# Shaping a minibinder against an ester cyclase

The target is an ester cyclase from Actinomycetota, possibly one domain of a larger protein.

Target sequence: MSPEELRALVRRHIEAGFNLGDWTVCQETLADDYTAFYGADGEANVGRDEYVKACRFLRKSFPDVNITIEDLVVEGDKVVMRYTERGTLTGRGFLGIEPEGQAYAKPGTTVYRVADGRLAESWGVEDTLGWFRQLGKVPDLG

The binder is a helical minibinder of 70 residues.

Starting sequence: RPWRLEDLFEYYLESFESDDGIPNFFDGDSEDSYFFKLQFRHLRSFLYQLGFSREEVREFIRRLKARLRR

This is the structural model for those sequences.
Amino acid sequence: MSPEELRALVRRHIEAGFNLGDWTVCQETLADDYTAFYGADGEANVGRDEYVKACRFLRKSFPDVNITIEDLVVEGDKVVMRYTERGTLTGRGFLGIEPEGQAYAKPGTTVYRVADGRLAESWGVEDTLGWFRQLGKVPDLG
Amino acid sequence: RPWRLEDLFEYYLESFESDDGIPNFFDGDSEDSYFFKLQFRHLRSFLYQLGFSREEVREFIRRLKARLRR
Repeated sequence: MSPEELRALVRRHIEAGFNLGDWTVCQETLADDYTAFYGADGEANVGRDEYVKACRFLRKSFPDVNITIEDLVVEGDKVVMRYTERGTLTGRGFLGIEPEGQAYAKPGTTVYRVADGRLAESWGVEDTLGWFRQLGKVPDLG
Repeated sequence: RPWRLEDLFEYYLESFESDDGIPNFFDGDSEDSYFFKLQFRHLRSFLYQLGFSREEVREFIRRLKARLRR
């Protein structure tokens, strides 16, 4: 695939899939054996179906969740997506928080490896601490 | 001053205790079970970013599940 085709694949997954809640597109852009690796620990990982379900369930709390792609950098078979995820807690309560419209902007970076025209692996980090702060869900211990 | 793990535990236990959607089984296939799996994944990520060990985070989540099932 050309660099432009690699970028187009990631844009389809995020913008036509995740952002629109089109789980068929979201799943089709992932390899059957897709694996998402979370955080710097690398210990947490999920397969394709669990990943798509997690995305679907996130929208139950944040129906307006949206990923803005800030950068797409291609090197070989990898695409690096720098992004900002935004949402408003208006659906189901989350982390014991009642939905009152709490808004967030959560920056992150995901590295995708592409194989056979589909996303095969991802390695991501995001600002979970900042996310919890913006939702109002860190204790005041002082 | 850093959060102590026990203070975080009491904080999140209190936060979840009033949730109407606590499933009978956190490992089940119900929508409530999957919703709690998602929340616990993010809570684990948060605890890791605070610098807690893998064993501390596992025990935290195990204890939390046990108390919420009461």

The site combines hydrophobic helix residues of the target (F57, L58, L129, W131, F132) with two loops, R92 to G96 and G136 to L141. All structures and binding effects here are computed, not measured. Each mutant is built on the current lead, initially the starting design, and compared with it.

## W to L at position 3, Y to D at position 11, F to E at position 36

These replacements send predicted binding sharply down. Binder W3 and Y11 both rest on target V138 and P139, and W3 hydrogen-bonds to the P139 backbone. L3 reaches only target L141, and D11 only P139, while position 36 has little contact either way. Stripping two rings from this loop probably explains the loss.

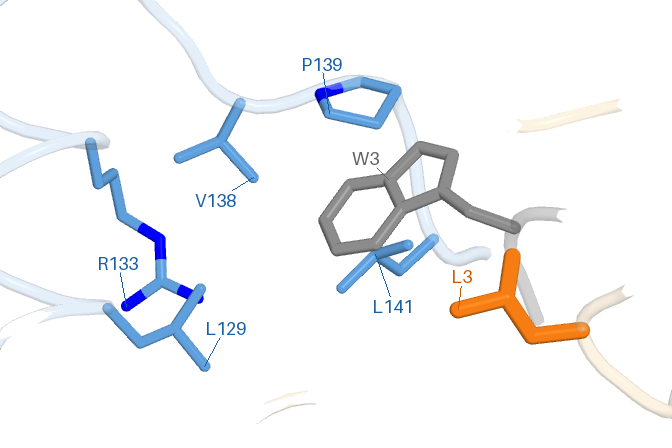
W to L at position 3 near target V138, P139 and L141, with the old side chain gray, the new one orange and target residues blue. Only one of the repeated predictions is pictured each time, with dashes for its possible hydrogen bonds; the discussion ignores those that don't recur across predictions.

## S to L at position 45, L to K at position 50

For binding to the target, this pair is predicted to be very harmful, and the mutant cannot be placed reliably. Binder S45 hydrogen-bonds to target T128, and binder L50 touches target L129. Leucine cannot make that bond, and lysine brings charge to a hydrophobic neighbor, so either could be responsible.

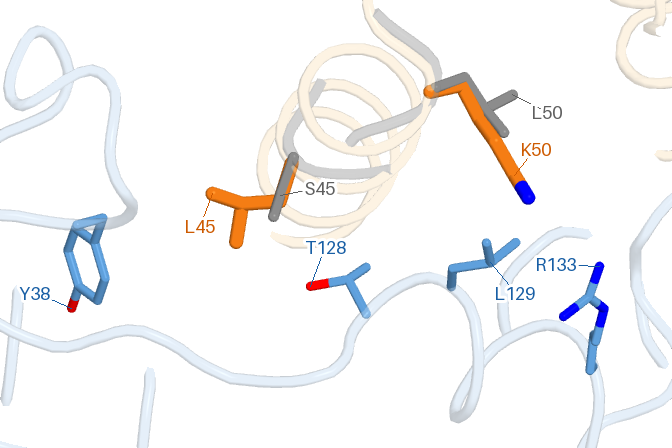
S to L at position 45 and L to K at position 50, overlaid on the earlier pose near target T128 and L129.

## Q to V at position 39, Y to N at position 48, R to K at position 54

When modelled, these replacements neither help nor hurt binding appreciably, and the current lead stays. Binder V39 loses glutamine's hydrogen bond to the target L95 backbone but sits against F94 and L95. Binder K54 keeps the salt bridge to target E43 and adds one to D41. Neither residue at position 48 makes lasting contact.

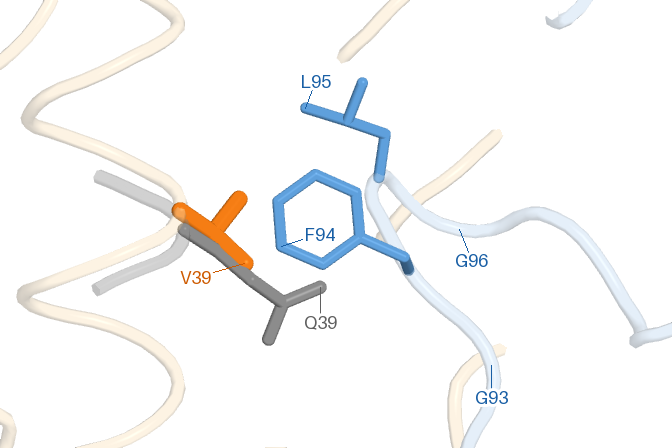
Q to V at position 39 beside target F94 and L95.

## W to Y at position 3, Y to F at position 11

Introducing this pair is expected to lower binding. Both new rings keep their predecessors' target partners, and binder Y3 retains the hydrogen bond to the target P139 backbone. The contacts do not explain the decline.

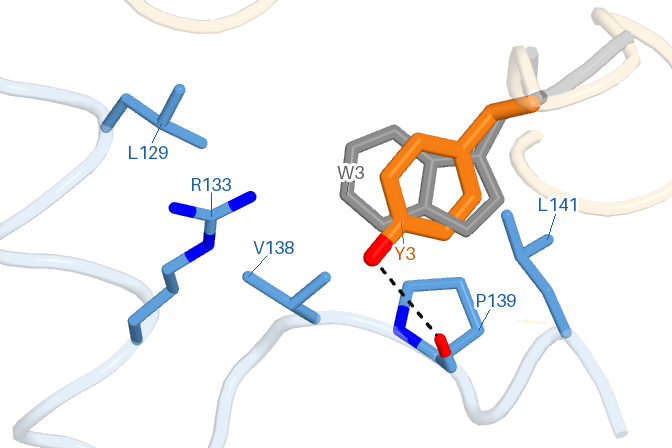
W to Y at position 3 beside target V138, P139 and L141.

## W to Y at position 3, F to H at position 35, F to V at position 46

In the prediction, this combination appears to boost binding, and it becomes the current lead. Binder H35 gives up target F57 but stays against R92 and F94, adding hydrogen bonds to R92 and the G93 backbone. A polar ring plausibly suits this partly polar loop.

Binder V46 trades target V138 for T128 while keeping L129 and F132. Binder Y3 preserves tryptophan's contacts, and Y11 gains a hydrogen bond to the target G136 backbone. No replacement can take sole credit.

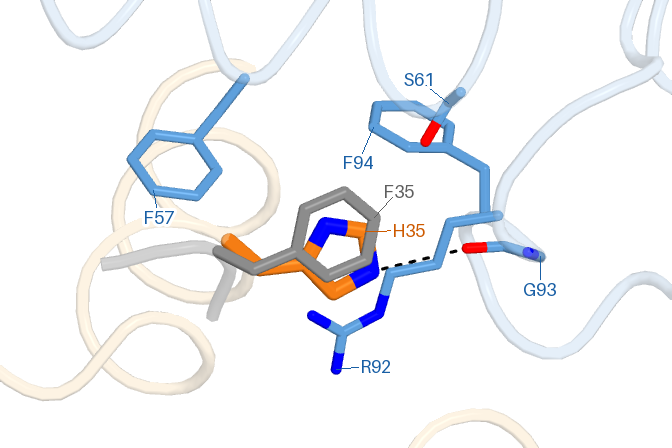
F to H at position 35 near target F57, R92, G93 and F94.

## S to M at position 15, F to A at position 16, E to A at position 31

This mutant's predicted interface is likely far worse than the current lead's, with no dependable placement. Methionine cannot reproduce binder S15's hydrogen bond to target K137. The alanines remove side chains that graze target L95 (binder F16) and lie against target F57 (binder E31). These losses may add up.

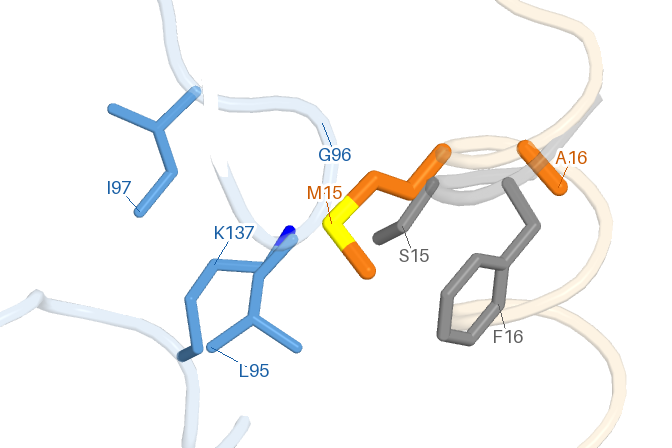
S to M at position 15 and F to A at position 16, overlaid on the earlier pose near target L95, G96 and K137.

## Y to W at position 3, L to N at position 8

With these replacements, computed binding is far down and the binder's position is uncertain. Binder Y3 and L8 both touch target P139. Tryptophan already fitted there in the starting design, so suspicion falls on the polar asparagine.

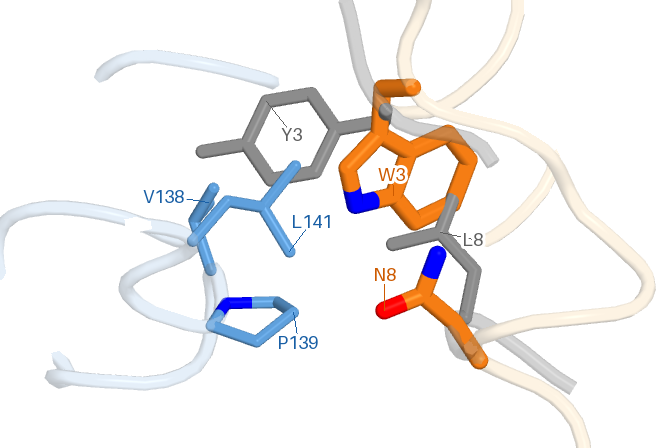
Y to W at position 3 and L to N at position 8, overlaid on the earlier pose near target V138, P139 and L141.

## R to A at position 4, R to K at position 41, Q to R at position 49

For predicted binding, this set is very harmful and yields no trustworthy complex. Binder R4 has no lasting contact, and R41 leans on target Y38. Binder Q49 hydrogen-bonds to the backbone of target E126, T128 and L129, an arrangement that the longer, charged arginine may be unable to match.

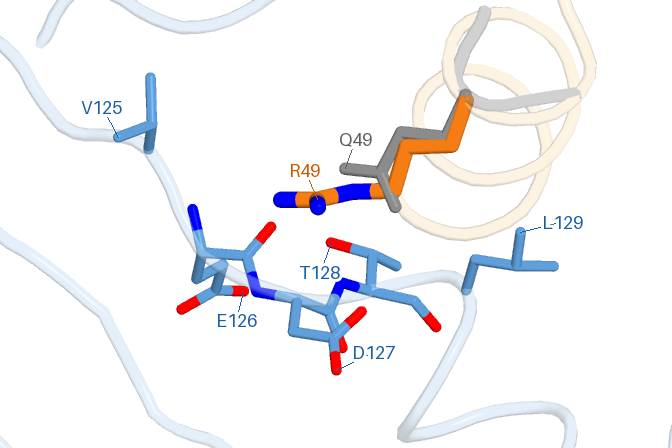
Q to R at position 49, overlaid on the earlier pose near target E126, T128 and L129.

## L to N at position 8, L to V at position 43

Evaluated computationally, this pair hurts binding badly. Binder N8 loses leucine's contact with target P139, whereas V43 makes firmer contact with target F132. Both mutants carrying N8 fare poorly, suggesting that position 8 needs a hydrophobic side chain, though neither isolates it.

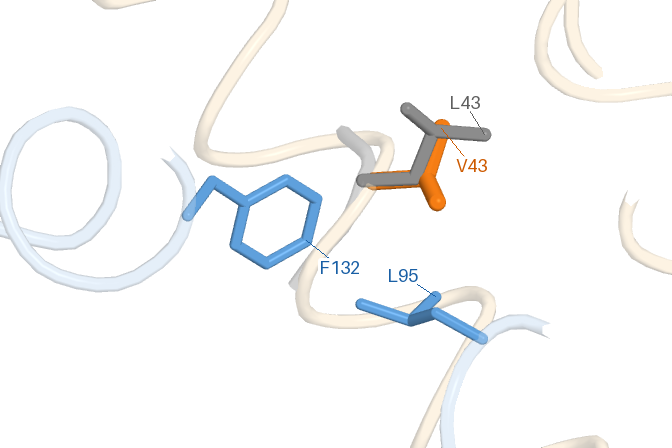
L to V at position 43 near target L95 and F132.

## D to Y at position 32, V to L at position 46

Introducing these replacements is predicted to weaken binding. Binder Y32 forfeits aspartate's salt bridge to target R92, and binder H35 loses its hydrogen bond to that arginine. Binder L46 keeps target L129 and F132 but loses T128. The disrupted network around R92 is a plausible cause.

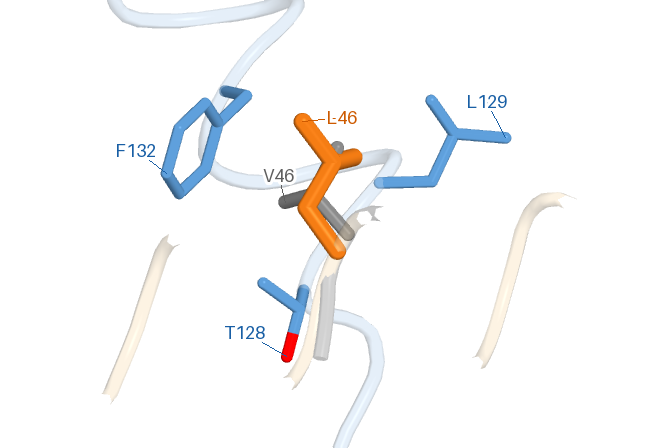
V to L at position 46 near target T128, L129 and F132.

## H to T at position 35, L to V at position 38, R to F at position 41

In the model, this trio appears to compromise binding severely. Binder T35 still hydrogen-bonds to target R92 but loses G93 and F94. Binder V38 touches target A54 instead of L58 and F94. These shorter side chains probably underfill the site, despite binder F41 adding target A44 to its contact with Y38.

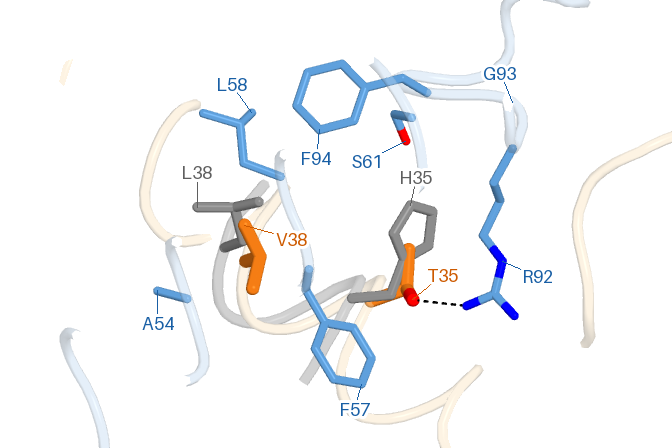
H to T at position 35 and L to V at position 38 near target A54, L58, R92 and F94.

## Y to Q at position 34, H to F at position 42

The modelled interface is likely better with this pair, which is carried forward into the current lead. Binder F42 keeps histidine's contacts with target T128, W131 and F132 and also reaches L58 and F94. A nonpolar ring should suit this largely hydrophobic pocket. Binder Q34 keeps target F57 but loses E50 and K53. The contacts point to F42 as the source of the gain, although it is not tested alone.

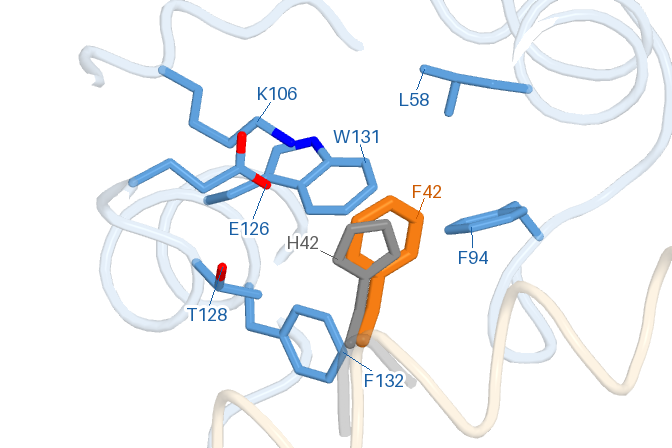
H to F at position 42 among target L58, F94, T128, W131 and F132.

## Y to V at position 3, Y to L at position 11, S to H at position 18

These replacements bring predicted binding down. Binder V3 touches only target L141, and L11 keeps target K137 and P139. Both tyrosines' hydrogen bonds, to the target P139 and G136 backbones, disappear, which probably loosens the hold on this loop. Position 18 offers little contact before or after.

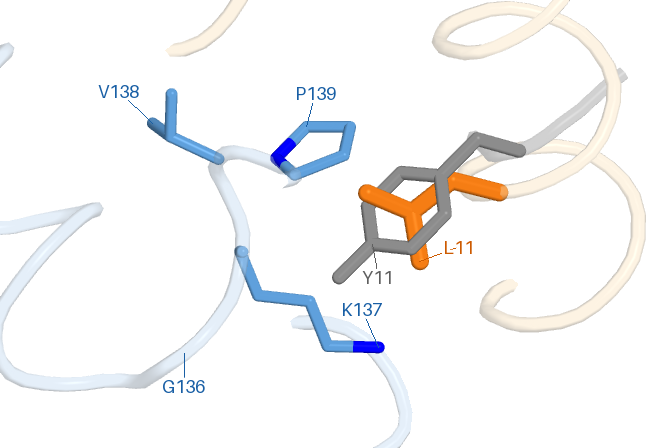
Y to L at position 11 beside target G136, K137 and P139.

## Y to A at position 11, F to Y at position 42

For binding, this pair is computed to be very harmful. Binder A11 only brushes target P139, losing K137 and the G136 hydrogen bond. Binder Y42 stays in the pocket but loses target L58, perhaps because its hydroxyl fits poorly among nonpolar neighbors.

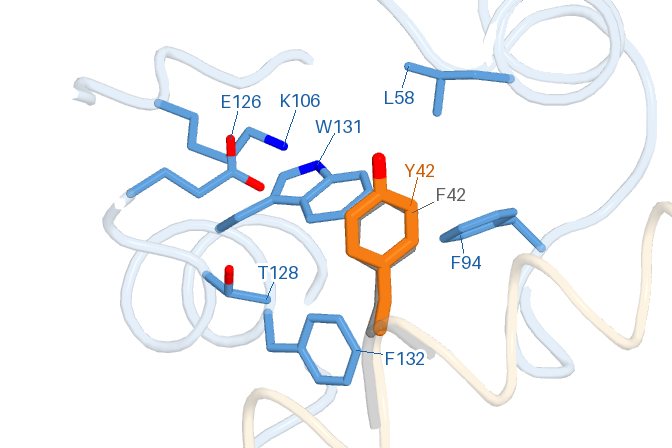
F to Y at position 42 among target L58, F94, W131 and F132.

## G to E at position 21, R to I at position 41, Q to Y at position 49

When modelled, these replacements hurt binding greatly. Binder Y49 keeps the hydrogen bond to the target E126 backbone and gains contact with T128, but loses the bond to L129. Binder I41 meets target Y38, and position 21 still just grazes target R92. Binder H35 exchanges its bond to target G93 for bonds to F57 and S61. These shifts do not clearly explain so large a drop.

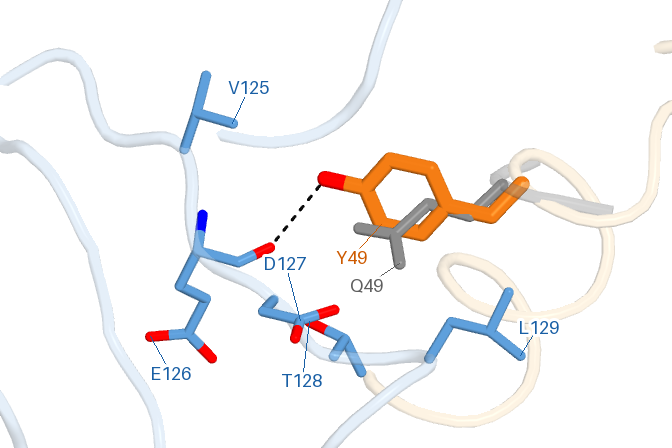
Q to Y at position 49 near target E126, T128 and L129.

## S to A at position 15, E to A at position 31, L to F at position 38

Introducing this set is expected to lower binding substantially. The alanines remove binder S15's hydrogen bond to target K137 and binder E31's salt bridge to target K60. Binder F38 keeps target A54, F57 and L58 and adds F94, but binder H35 loses its bond to target R92. The lost polar interactions may outweigh the extra packing.

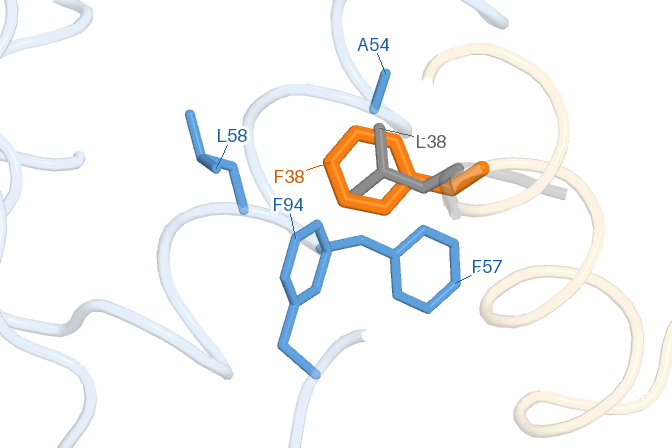
L to F at position 38 near target A54, F57, L58 and F94.

## The resulting design

The best design combines Y3, Q34, H35, F42 and V46. Its predicted binding improves on the starting design's, and its interface is modelled with confidence.

Final sequence: RPYRLEDLFEYYLESFESDDGIPNFFDGDSEDSQHFKLQFRFLRSVLYQLGFSREEVREFIRRLKARLRR

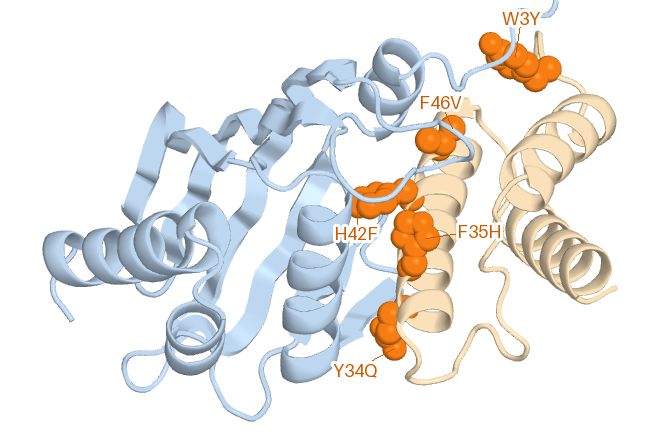
The whole final complex, with the target pale blue, the binder pale orange and side chains that differ from the start as orange spheres.

## What this target wants

The predictions favor a hydrophobic center on the binder's second helix: F42 among target L58, F94, W131 and F132, flanked by binder L38 and V46, with L50 against target L129. On the target's G136 to L141 loop, they favor hydrogen-bonding aromatics at binder positions 3 and 11, supported by leucine at 8.

Around that center, they favor specific polar pairings: binder H35 and D32 with target R92, binder S15 with target K137, binder E31 with target K60, and binder Q49 with the target backbone at E126 and L129. Binder positions 39, 48 and 54 appear more tolerant.

Since the replacements always come in groups, the warnings are inferences. The predictions argue against shrinking the binder's side chains at 3, 11, 35 or 38, adding polarity at 8, 42 or 50, and giving up the polar partners of target R92 and K137.